Antibody Fv variants against a bacterial DUF3791 domain-containing protein

The target, a DUF3791 domain-containing protein: MDEKSQIIYMQTRLTRLAAERWKMSLPQVATLFEEKGVYHYIAKMWDLFHVEGDLAVLDDVKQYLDAKGATCG

The starting Fv, with heavy (HC) and light (LC) chains each numbered sequentially: VH: QVQLVQSGAEVKKPGASVKVSCKASGYTFTDRLIHWVRQAPGQGLEWMGRIAPSDGDTKYAPRLQDRVTMTRDTSTSTVYMELSSLRSEDTAVYYCARTRPVSMDYWGQGTTVTVSS VL: DVVMTQSPLSLPVTLGQPASISCKSSQSISEDDEGSTFNWFQQRPGQSPRRLIYEISNRASGVPDRFSGSGSGTDFTLKISRVEAEDVGVYYCMQRRRSLLTFGQGTRLEIK

Predicted starting complex, target first:
Amino acid sequence: MDEKSQIIYMQTRLTRLAAERWKMSLPQVATLFEEKGVYHYIAKMWDLFHVEGDLAVLDDVKQYLDAKGATCG
Amino acid sequence: QVQLVQSGAEVKKPGASVKVSCKASGYTFTDRLIHWVRQAPGQGLEWMGRIAPSDGDTKYAPRLQDRVTMTRDTSTSTVYMELSSLRSEDTAVYYCARTRPVSMDYWGQGTTVTVSS
Amino acid sequence: DVVMTQSPLSLPVTLGQPASISCKSSQSISEDDEGSTFNWFQQRPGQSPRRLIYEISNRASGVPDRFSGSGSGTDFTLKISRVEAEDVGVYYCMQRRRSLLTFGQGTRLEIK
């Protein structure tokens, strides 16, 4: 699987994981991540994120969202 | 609470090797990268490299890549940094530090390595 | 390699006065394709370094609001609005680019 496909797969996994852990619908998470640039952030941080656990990456994304003034659960 | 506890001070002769350990606790060991940073007496910080404990992947600073090796033991939540062919300019305090994201949020207490004849 | 150049290298400051530390990188930090980040660290005398500012302007947990970071491209600044005695130490900028990290030389902040 090439790097571009691996990034998309992580973006998808994190969307599902965020929906579950933050008690939001998948469309709500997808809208939030698109509007706040989370998908781009995951791609930008790939050299770090691909060697972390998914819950650690989600925590990093939450920290990024908090710095952007977003509210999430 | 997150802690990184390093092995004790070392005194070495030129040409020898040193292996410093860093034991992590208070978080899931395989979730975060560990960096090694050194500081020669009176000098600034020099990044040496990092290891991903999940799969053992490493990246080293180009200046050191021929002499540095980083490993980990997931059963003891410990990372190791080995520096070979020691020279007097390798005298420094050696730190391990955890990443969050590419910023070191927790640092070990430091390990003094002295290289002298 | 990316070179991070701090100025000044020594910064004597009167208690209660502002301080400003500059860090310039030899290459732009905001190149998205390579996952670049910029950070500030503080090292108090006799202690391990600690994180102050991550991703240019975000204060780490426990860092007082008198510390602020700003900048873009190749030029970055750390400001302390009112220097306190506990701020004595050495301040380092650090960047990450293509999984490689480099620190600036450090700025030693002292009370006059």

Every structure and effect on binding described here comes from a computer model of the interface, not from measurement.

Step 1. With the starting design as the baseline, tyrosine goes in place of LC Glu34, a CDR-L1 residue that grazes target Lys44 and Asp47. Predicted affinity is maintained. The ring rests against Lys44, but trading an acid for aromatic contact here brings no evident benefit, and the baseline stays.

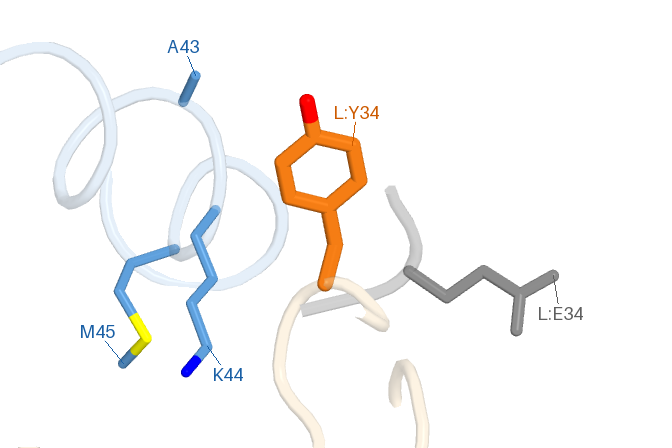
Tyrosine in place of LC Glu34 near target Ala43, Lys44 and Met45, with the old side chain gray, the new one orange and target residues blue. Here and below, any dashes link polar atoms that lie close in one sampled model; the description keeps to bonds found in a majority of the models.

Step 2. Aspartate goes in place of both LC Glu34 and LC Gly35. Each lightly touches target Lys44, and the glutamate also brushes Asp47. Computed affinity turns out about the same. LC Asp34 makes only faint contact, while LC Asp35 forms a backbone hydrogen bond with Lys44 and lies against Asp47. Repulsion between the acids may cancel the value of that bond. Neither mutation is kept.

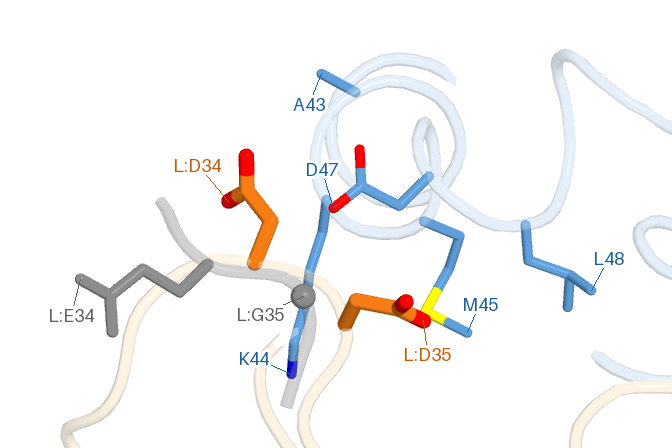
Aspartates in place of LC Glu34 and LC Gly35, near target Lys44, Asp47 and Leu48.

Step 3. Methionine goes in place of LC Asn58, which just reaches target Ala67 from CDR-L2. In the model, this variant performs on par with the baseline. Methionine settles against Ala67, but so small a nonpolar contact probably adds little, and the mutation is set aside.

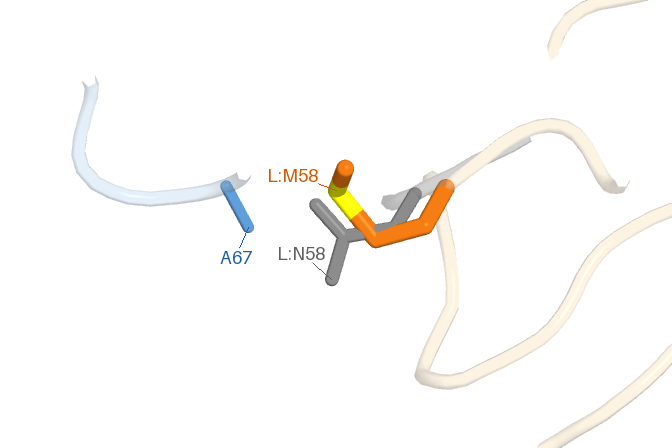
Methionine in place of LC Asn58, beside target Ala67.

Step 4. Lysine goes in place of both HC Arg50 and HC Ser54 in CDR-H2. The arginine grazes target Asp47, and the serine hydrogen-bonds to the backbone of target Val51. Predicted affinity increases, and the pair enters the baseline. HC Lys54 lies along Val51 and bonds to the backbone of target His50 and Glu52, while HC Lys50 has no stable contact. HC Asp31 gains contact with target Gly53, and LC Arg96 loses its salt bridge to Asp47. Lysine's long reach toward backbone carbonyls may help, though the credit cannot be divided between the mutations.

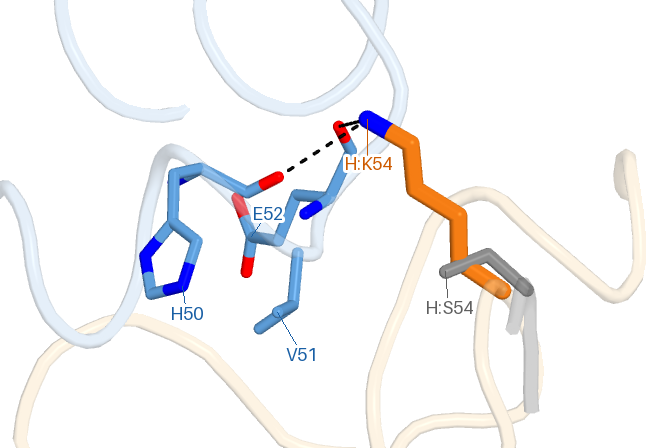
Lysine in place of HC Ser54, with target His50, Val51 and Glu52.

Step 5. In CDR-H1, asparagine goes in place of HC Arg32 and aspartate in place of HC Leu33. The arginine forms salt bridges with target Glu52, Asp59 and Asp60, and the leucine sits against target Leu48 and Val51. Computed affinity turns out far lower, so the baseline stands. The model cannot place this variant reliably. Removing a positive charge from an acidic patch and pushing a carboxylate against nonpolar side chains could both contribute.

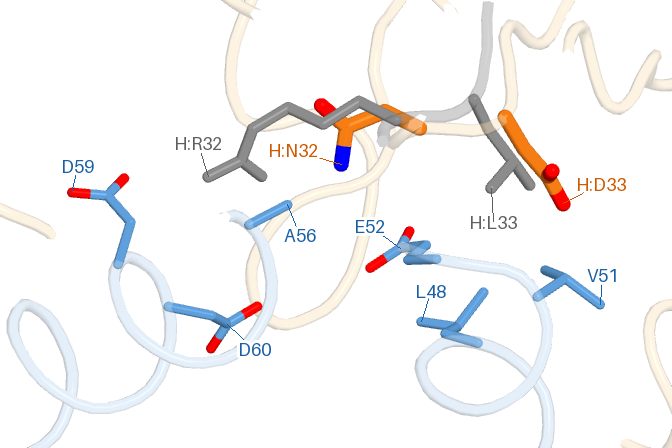
Asparagine in place of HC Arg32 and aspartate in place of HC Leu33, with target Leu48, Val51, Glu52, Asp59 and Asp60.

Step 6. Leucine goes in place of HC Asp31 and asparagine in place of HC Lys54. The aspartate touches target Gly53 and Ala56, bonding backbone to backbone with Gly53, and the lysine holds the target backbone at His50 and Glu52. The variant is predicted to perform far worse than the baseline and is dropped. No dependable binding arrangement emerges. Both old residues meet the short target loop at Glu52 and Gly53, so the pair may loosen the hold on it.

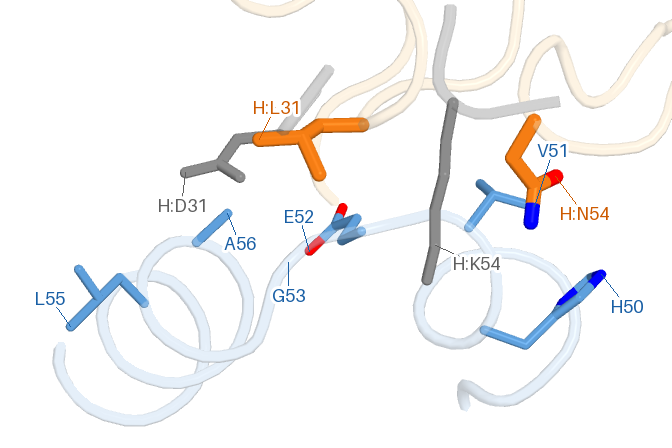
Leucine in place of HC Asp31 and asparagine in place of HC Lys54, with target His50, Glu52, Gly53 and Ala56.

Step 7. In CDR-H3, asparagine goes in place of HC Thr99 and leucine in place of HC Arg100. The threonine brushes target Leu48 and Glu52, while the arginine pairs with target Asp59 and Asp60 and leans on Gln63. Modelled affinity decreases, and neither mutation is kept. HC Asn99 retains the threonine's faint contacts, HC Leu100 only skims Asp60 and Gln63, and LC Tyr54 loses its contact with Gln63. The missing salt bridges are the likeliest cost.

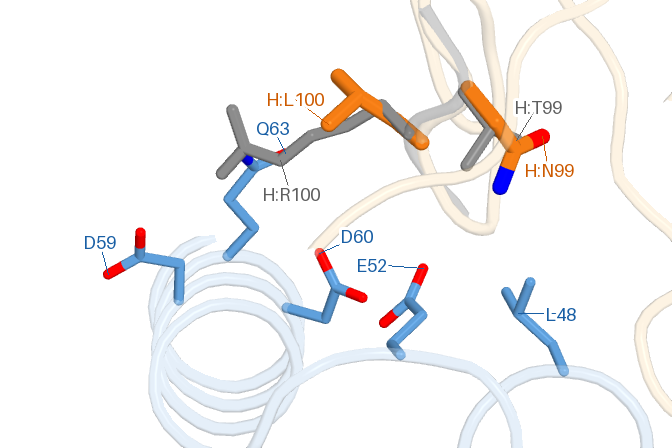
Asparagine in place of HC Thr99 and leucine in place of HC Arg100, with target Leu48, Glu52, Asp59, Asp60 and Gln63.

Step 8. Glycine goes in place of HC Lys54, which engages target His50, Val51 and Glu52, and aspartate in place of LC Glu34, which grazes target Lys44. Predicted affinity comes out lower, leaving the baseline as it is. The glycine makes no lasting contact, the aspartate still grazes Lys44, and HC Asp31 no longer rests on target Gly53. LC Glu55 gains a hydrogen bond to target Tyr41 and LC Arg96 a salt bridge to target Asp47. Since LC Asp34 is tolerated in step 2, losing the lysine is the more probable cause.

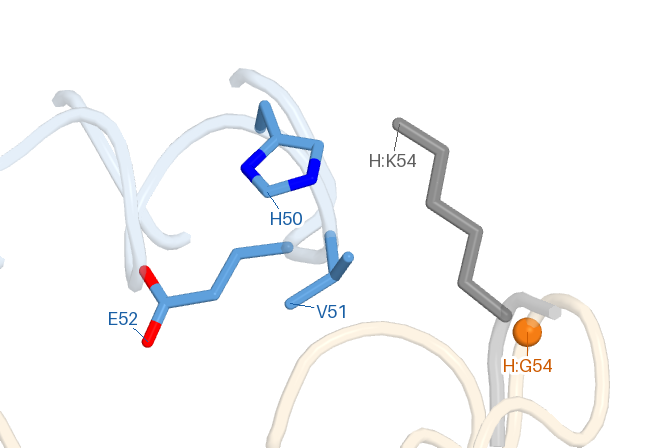
Glycine in place of HC Lys54, with target His50, Val51 and Glu52.

Step 9. Tryptophan goes in place of HC Asp31, which sits on target Gly53 and Ala56, and threonine in place of HC Arg100, the partner of target Asp59 and Asp60. In the model, the variant performs far worse than the baseline and is discarded. Its position on the target is uncertain. Threonine cannot replace the arginine's charge, and the bulky indole may add a problem of fit.

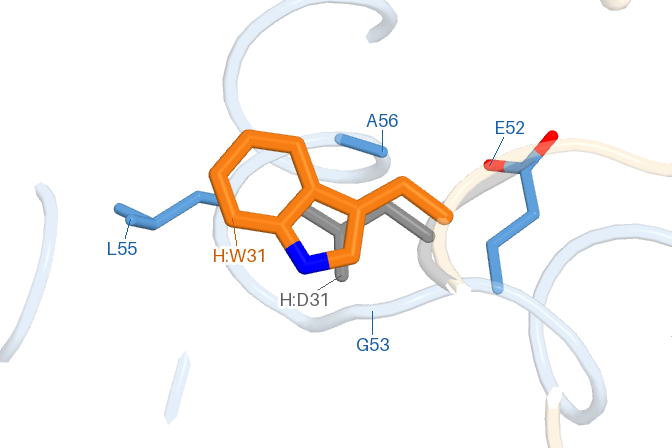
Tryptophan in place of HC Asp31, with target Glu52, Gly53, Leu55 and Ala56.

Step 10. Arginine goes in place of both HC Asp31, beside target Gly53 and Ala56, and LC Asp33, which lightly touches target Lys44. Predicted affinity falls sharply, and the baseline holds. There is no trustworthy complex from which to read contacts. A long side chain may fit poorly at Gly53, and a positive charge near Lys44 may be repelled.

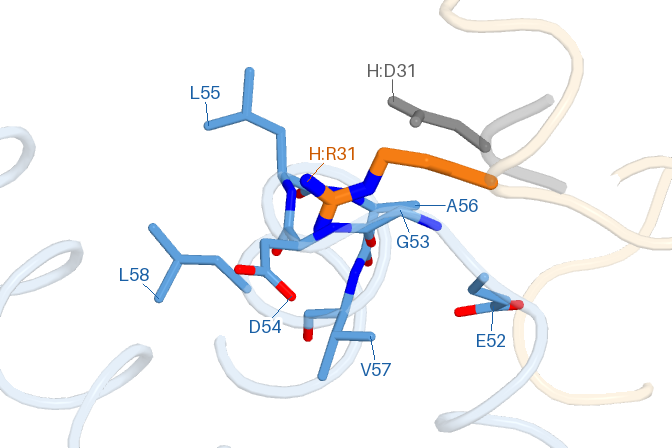
Arginine in place of HC Asp31, overlaid on the baseline's pose, with target residues Glu52 through Leu58.

Step 11. Tyrosine goes in place of HC Asp55, which skims target Val51 from CDR-H2, and methionine in place of LC Arg96, a CDR-L3 residue without stable target contact in this baseline. Computed affinity turns out much lower, and both are dropped. The model finds no convincing placement, and the sparse original contacts do not explain so large a loss.

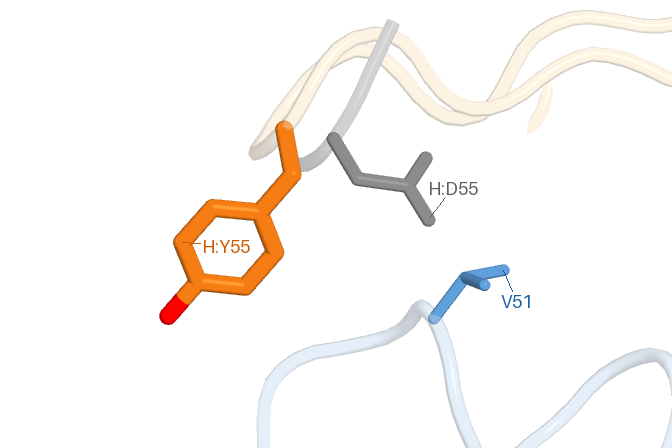
Tyrosine in place of HC Asp55, beside target Val51.

Step 12. Valine goes in place of HC Arg32, which bridges to target Glu52, Asp59 and Asp60 and bonds to the backbone of Ala56. The variant is expected to perform far worse than the baseline and is not kept. This mutation alone leaves the binding mode unresolved. A short, nonpolar branch has neither the reach nor the charge for the acidic patch, which suggests that the arginine anchors the interface.

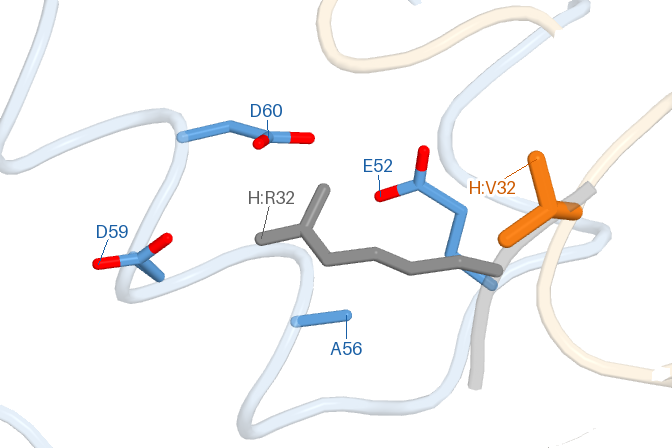
Valine in place of HC Arg32, with target Glu52, Ala56, Asp59 and Asp60.

Step 13. Glycine goes in place of HC Val102, which grazes target Met45 from CDR-H3, and phenylalanine in place of LC Leu101, which has no consistent target contact from CDR-L3. Predicted affinity increases greatly, and both mutations join the baseline. Neither new residue holds the target steadily, although neighboring HC Pro101 now rests on Met45. Direct contacts hardly account for the gain. The exchange of bulk may let the two loops sit better together, but neither mutation is tested alone.

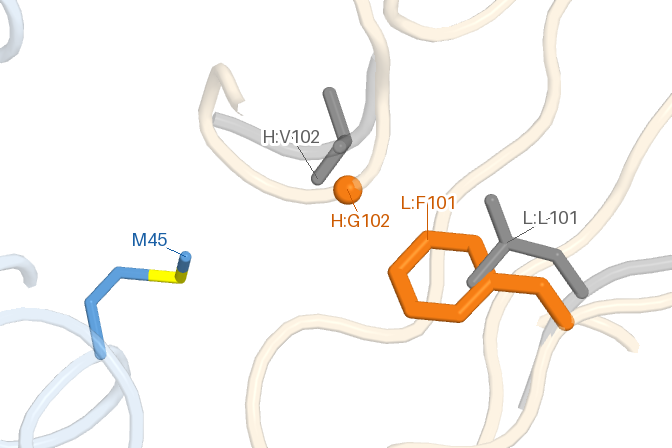
Glycine in place of HC Val102 and phenylalanine in place of LC Leu101, with target Met45.

Step 14. Lysine goes in place of HC Arg32 and leucine in place of HC Arg100. Both arginines pair with target Asp59 and Asp60, and the first also reaches Glu52 and Ala56. Modelled affinity turns out far lower, so the baseline is retained. The variant has no well-defined position on the target. One lysine probably cannot cover an acidic patch previously served by two broad guanidinium groups.

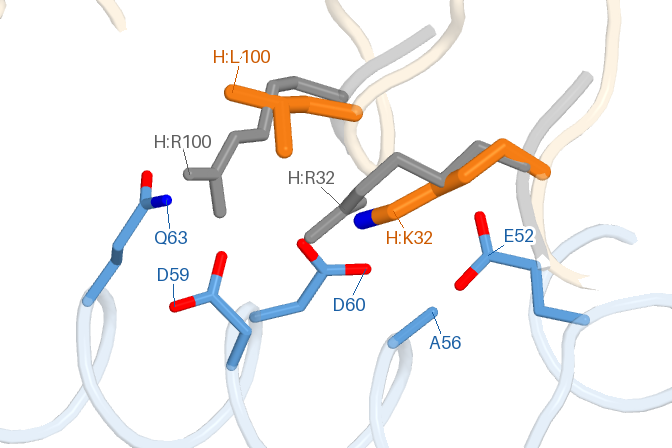
Lysine in place of HC Arg32 and leucine in place of HC Arg100, with target Glu52, Asp59, Asp60 and Gln63.

Step 15. Glycine goes in place of HC Arg100, which forms salt bridges with target Asp59 and Asp60. The variant is predicted to perform worse than the baseline and is dropped. Glycine makes no stable contact, and the effects spread: HC Arg32 loses target Glu52, HC Leu33 loses target Leu48, and HC Pro101 trades target Met45 for Gln63. LC Glu55 picks up target Tyr41 and Lys44. The arginine appears to help seat the heavy chain as well as supply charge.

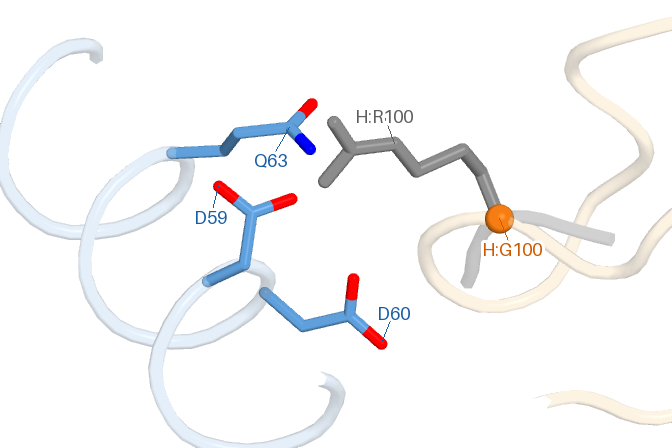
Glycine in place of HC Arg100, with target Asp59, Asp60 and Gln63.

Step 16. Glycine again goes in place of HC Arg100, opposite target Asp59 and Asp60, now with threonine in place of LC Ser99, which hydrogen-bonds to target Asp47. Computed affinity decreases, and the baseline stays. The glycine only brushes Asp60, and the heavy-chain shifts of step 15 recur. The threonine touches Asp47 without the hydrogen bond, while LC Arg96 gains contacts with target Leu48 and the Lys44 backbone. Losing HC Arg100 could explain the result, leaving the threonine's effect unclear.

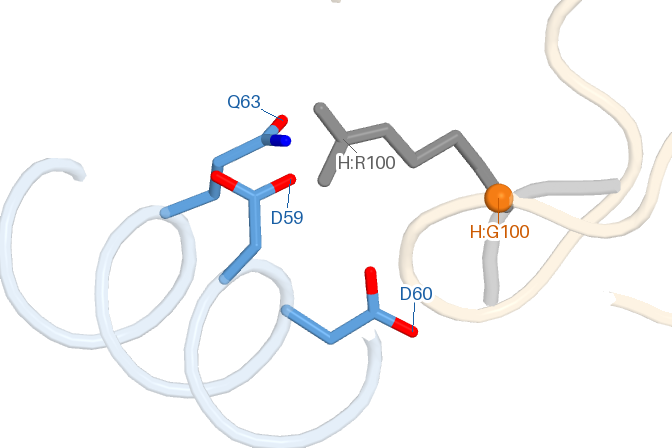
Glycine in place of HC Arg100 in the paired variant, with target Asp59, Asp60 and Gln63.

Step 17. Leucine goes in place of HC Pro101, which lies against target Met45, Leu48 and Asp60. Predicted affinity turns out higher, and the mutation is carried into the baseline. The leucine rests on target Asp60 and Gln63, and its backbone hydrogen-bonds to Asp60. HC Leu33, HC Lys50 and HC Asp57 gain contact with target Glu52, Leu48 and Val51 respectively, and LC Glu34 no longer sits close to the like-charged target Asp47. HC Arg32 gives up its bridge to Glu52, and LC Tyr54 its contact with Gln63. Proline lacks an amide hydrogen, so the benefit may owe as much to the freed backbone as to the side chain.

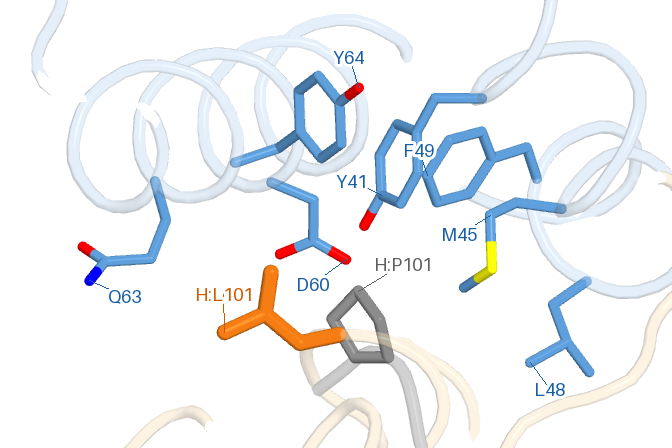
Leucine in place of HC Pro101, with target Met45, Leu48, Asp60, Gln63 and Tyr64.

Step 18. Tyrosine goes in place of HC Asp31, which meets target Gly53 and Ala56, and lysine in place of HC Arg32, which touches Ala56 and bridges to target Asp59 and Asp60. In the model, the variant performs worse than the baseline and is not adopted. The tyrosine lies over target Leu55, Ala56 and Asp59 without the backbone bond to Gly53, and the new lysine pairs only with Asp59. Among other shifts, HC Arg100 loses Asp59 and HC Lys54 loses its bond to target Glu52. The added nonpolar contact seemingly fails to repay a thinner polar network.

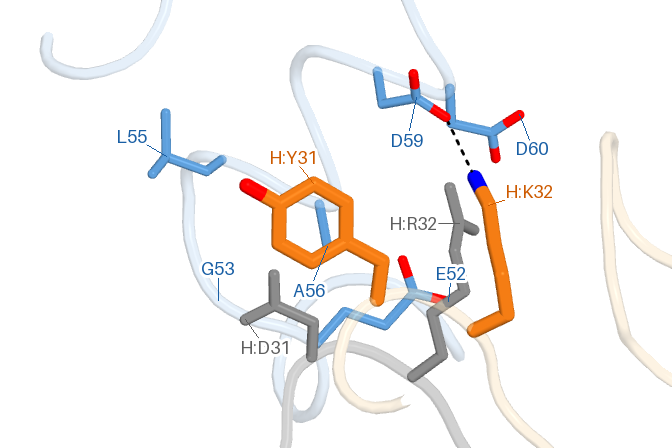
Tyrosine in place of HC Asp31 and lysine in place of HC Arg32, with target Gly53, Leu55, Ala56, Asp59 and Asp60.

The best design is the step 17 variant, which has a confidently modelled interface and is predicted to bind far better than the start. It carries HC Lys50, HC Lys54, HC Leu101, HC Gly102 and LC Phe101.

Its sequence: VH: QVQLVQSGAEVKKPGASVKVSCKASGYTFTDRLIHWVRQAPGQGLEWMGKIAPKDGDTKYAPRLQDRVTMTRDTSTSTVYMELSSLRSEDTAVYYCARTRLGSMDYWGQGTTVTVSS VL: DVVMTQSPLSLPVTLGQPASISCKSSQSISEDDEGSTFNWFQQRPGQSPRRLIYEISNRASGVPDRFSGSGSGTDFTLKISRVEAEDVGVYYCMQRRRSLFTFGQGTRLEIK

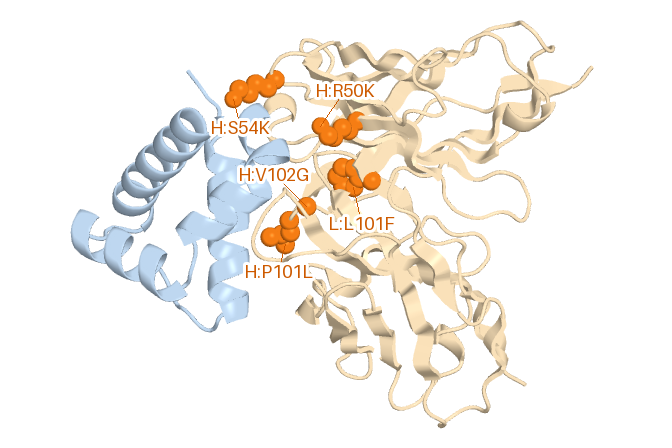
The whole final complex, with the target pale blue, the binder pale orange and side chains that differ from the start as orange spheres.

The predictions favor arginines at HC 32 and HC 100 facing target Asp59 and Asp60. Single mutations support both, with the larger loss at HC 32. Along the target loop, they favor lysine at HC 54 reaching the Glu52 backbone and aspartate at HC 31 against Gly53, although that evidence comes from paired mutations. In CDR-H3, leucine at HC 101, with its backbone bonded to Asp60, is preferred to proline. Glycine at HC 102 and phenylalanine at LC 101 are strongly favored as a pair.

In the final model, nonpolar HC Leu33 covers target Leu48 and Val51, and LC Phe101 also reaches Leu48. Target Asp47 takes a salt bridge from LC Arg96 and hydrogen bonds from LC Ser99. The predictions argue against removing either heavy-chain arginine at the acidic patch and, less directly, against an acid at HC 33, bulky residues at HC 31, or replacing HC Asp55 and LC Arg96 together. Extra contact at LC 34 or LC 58 brings no predicted gain.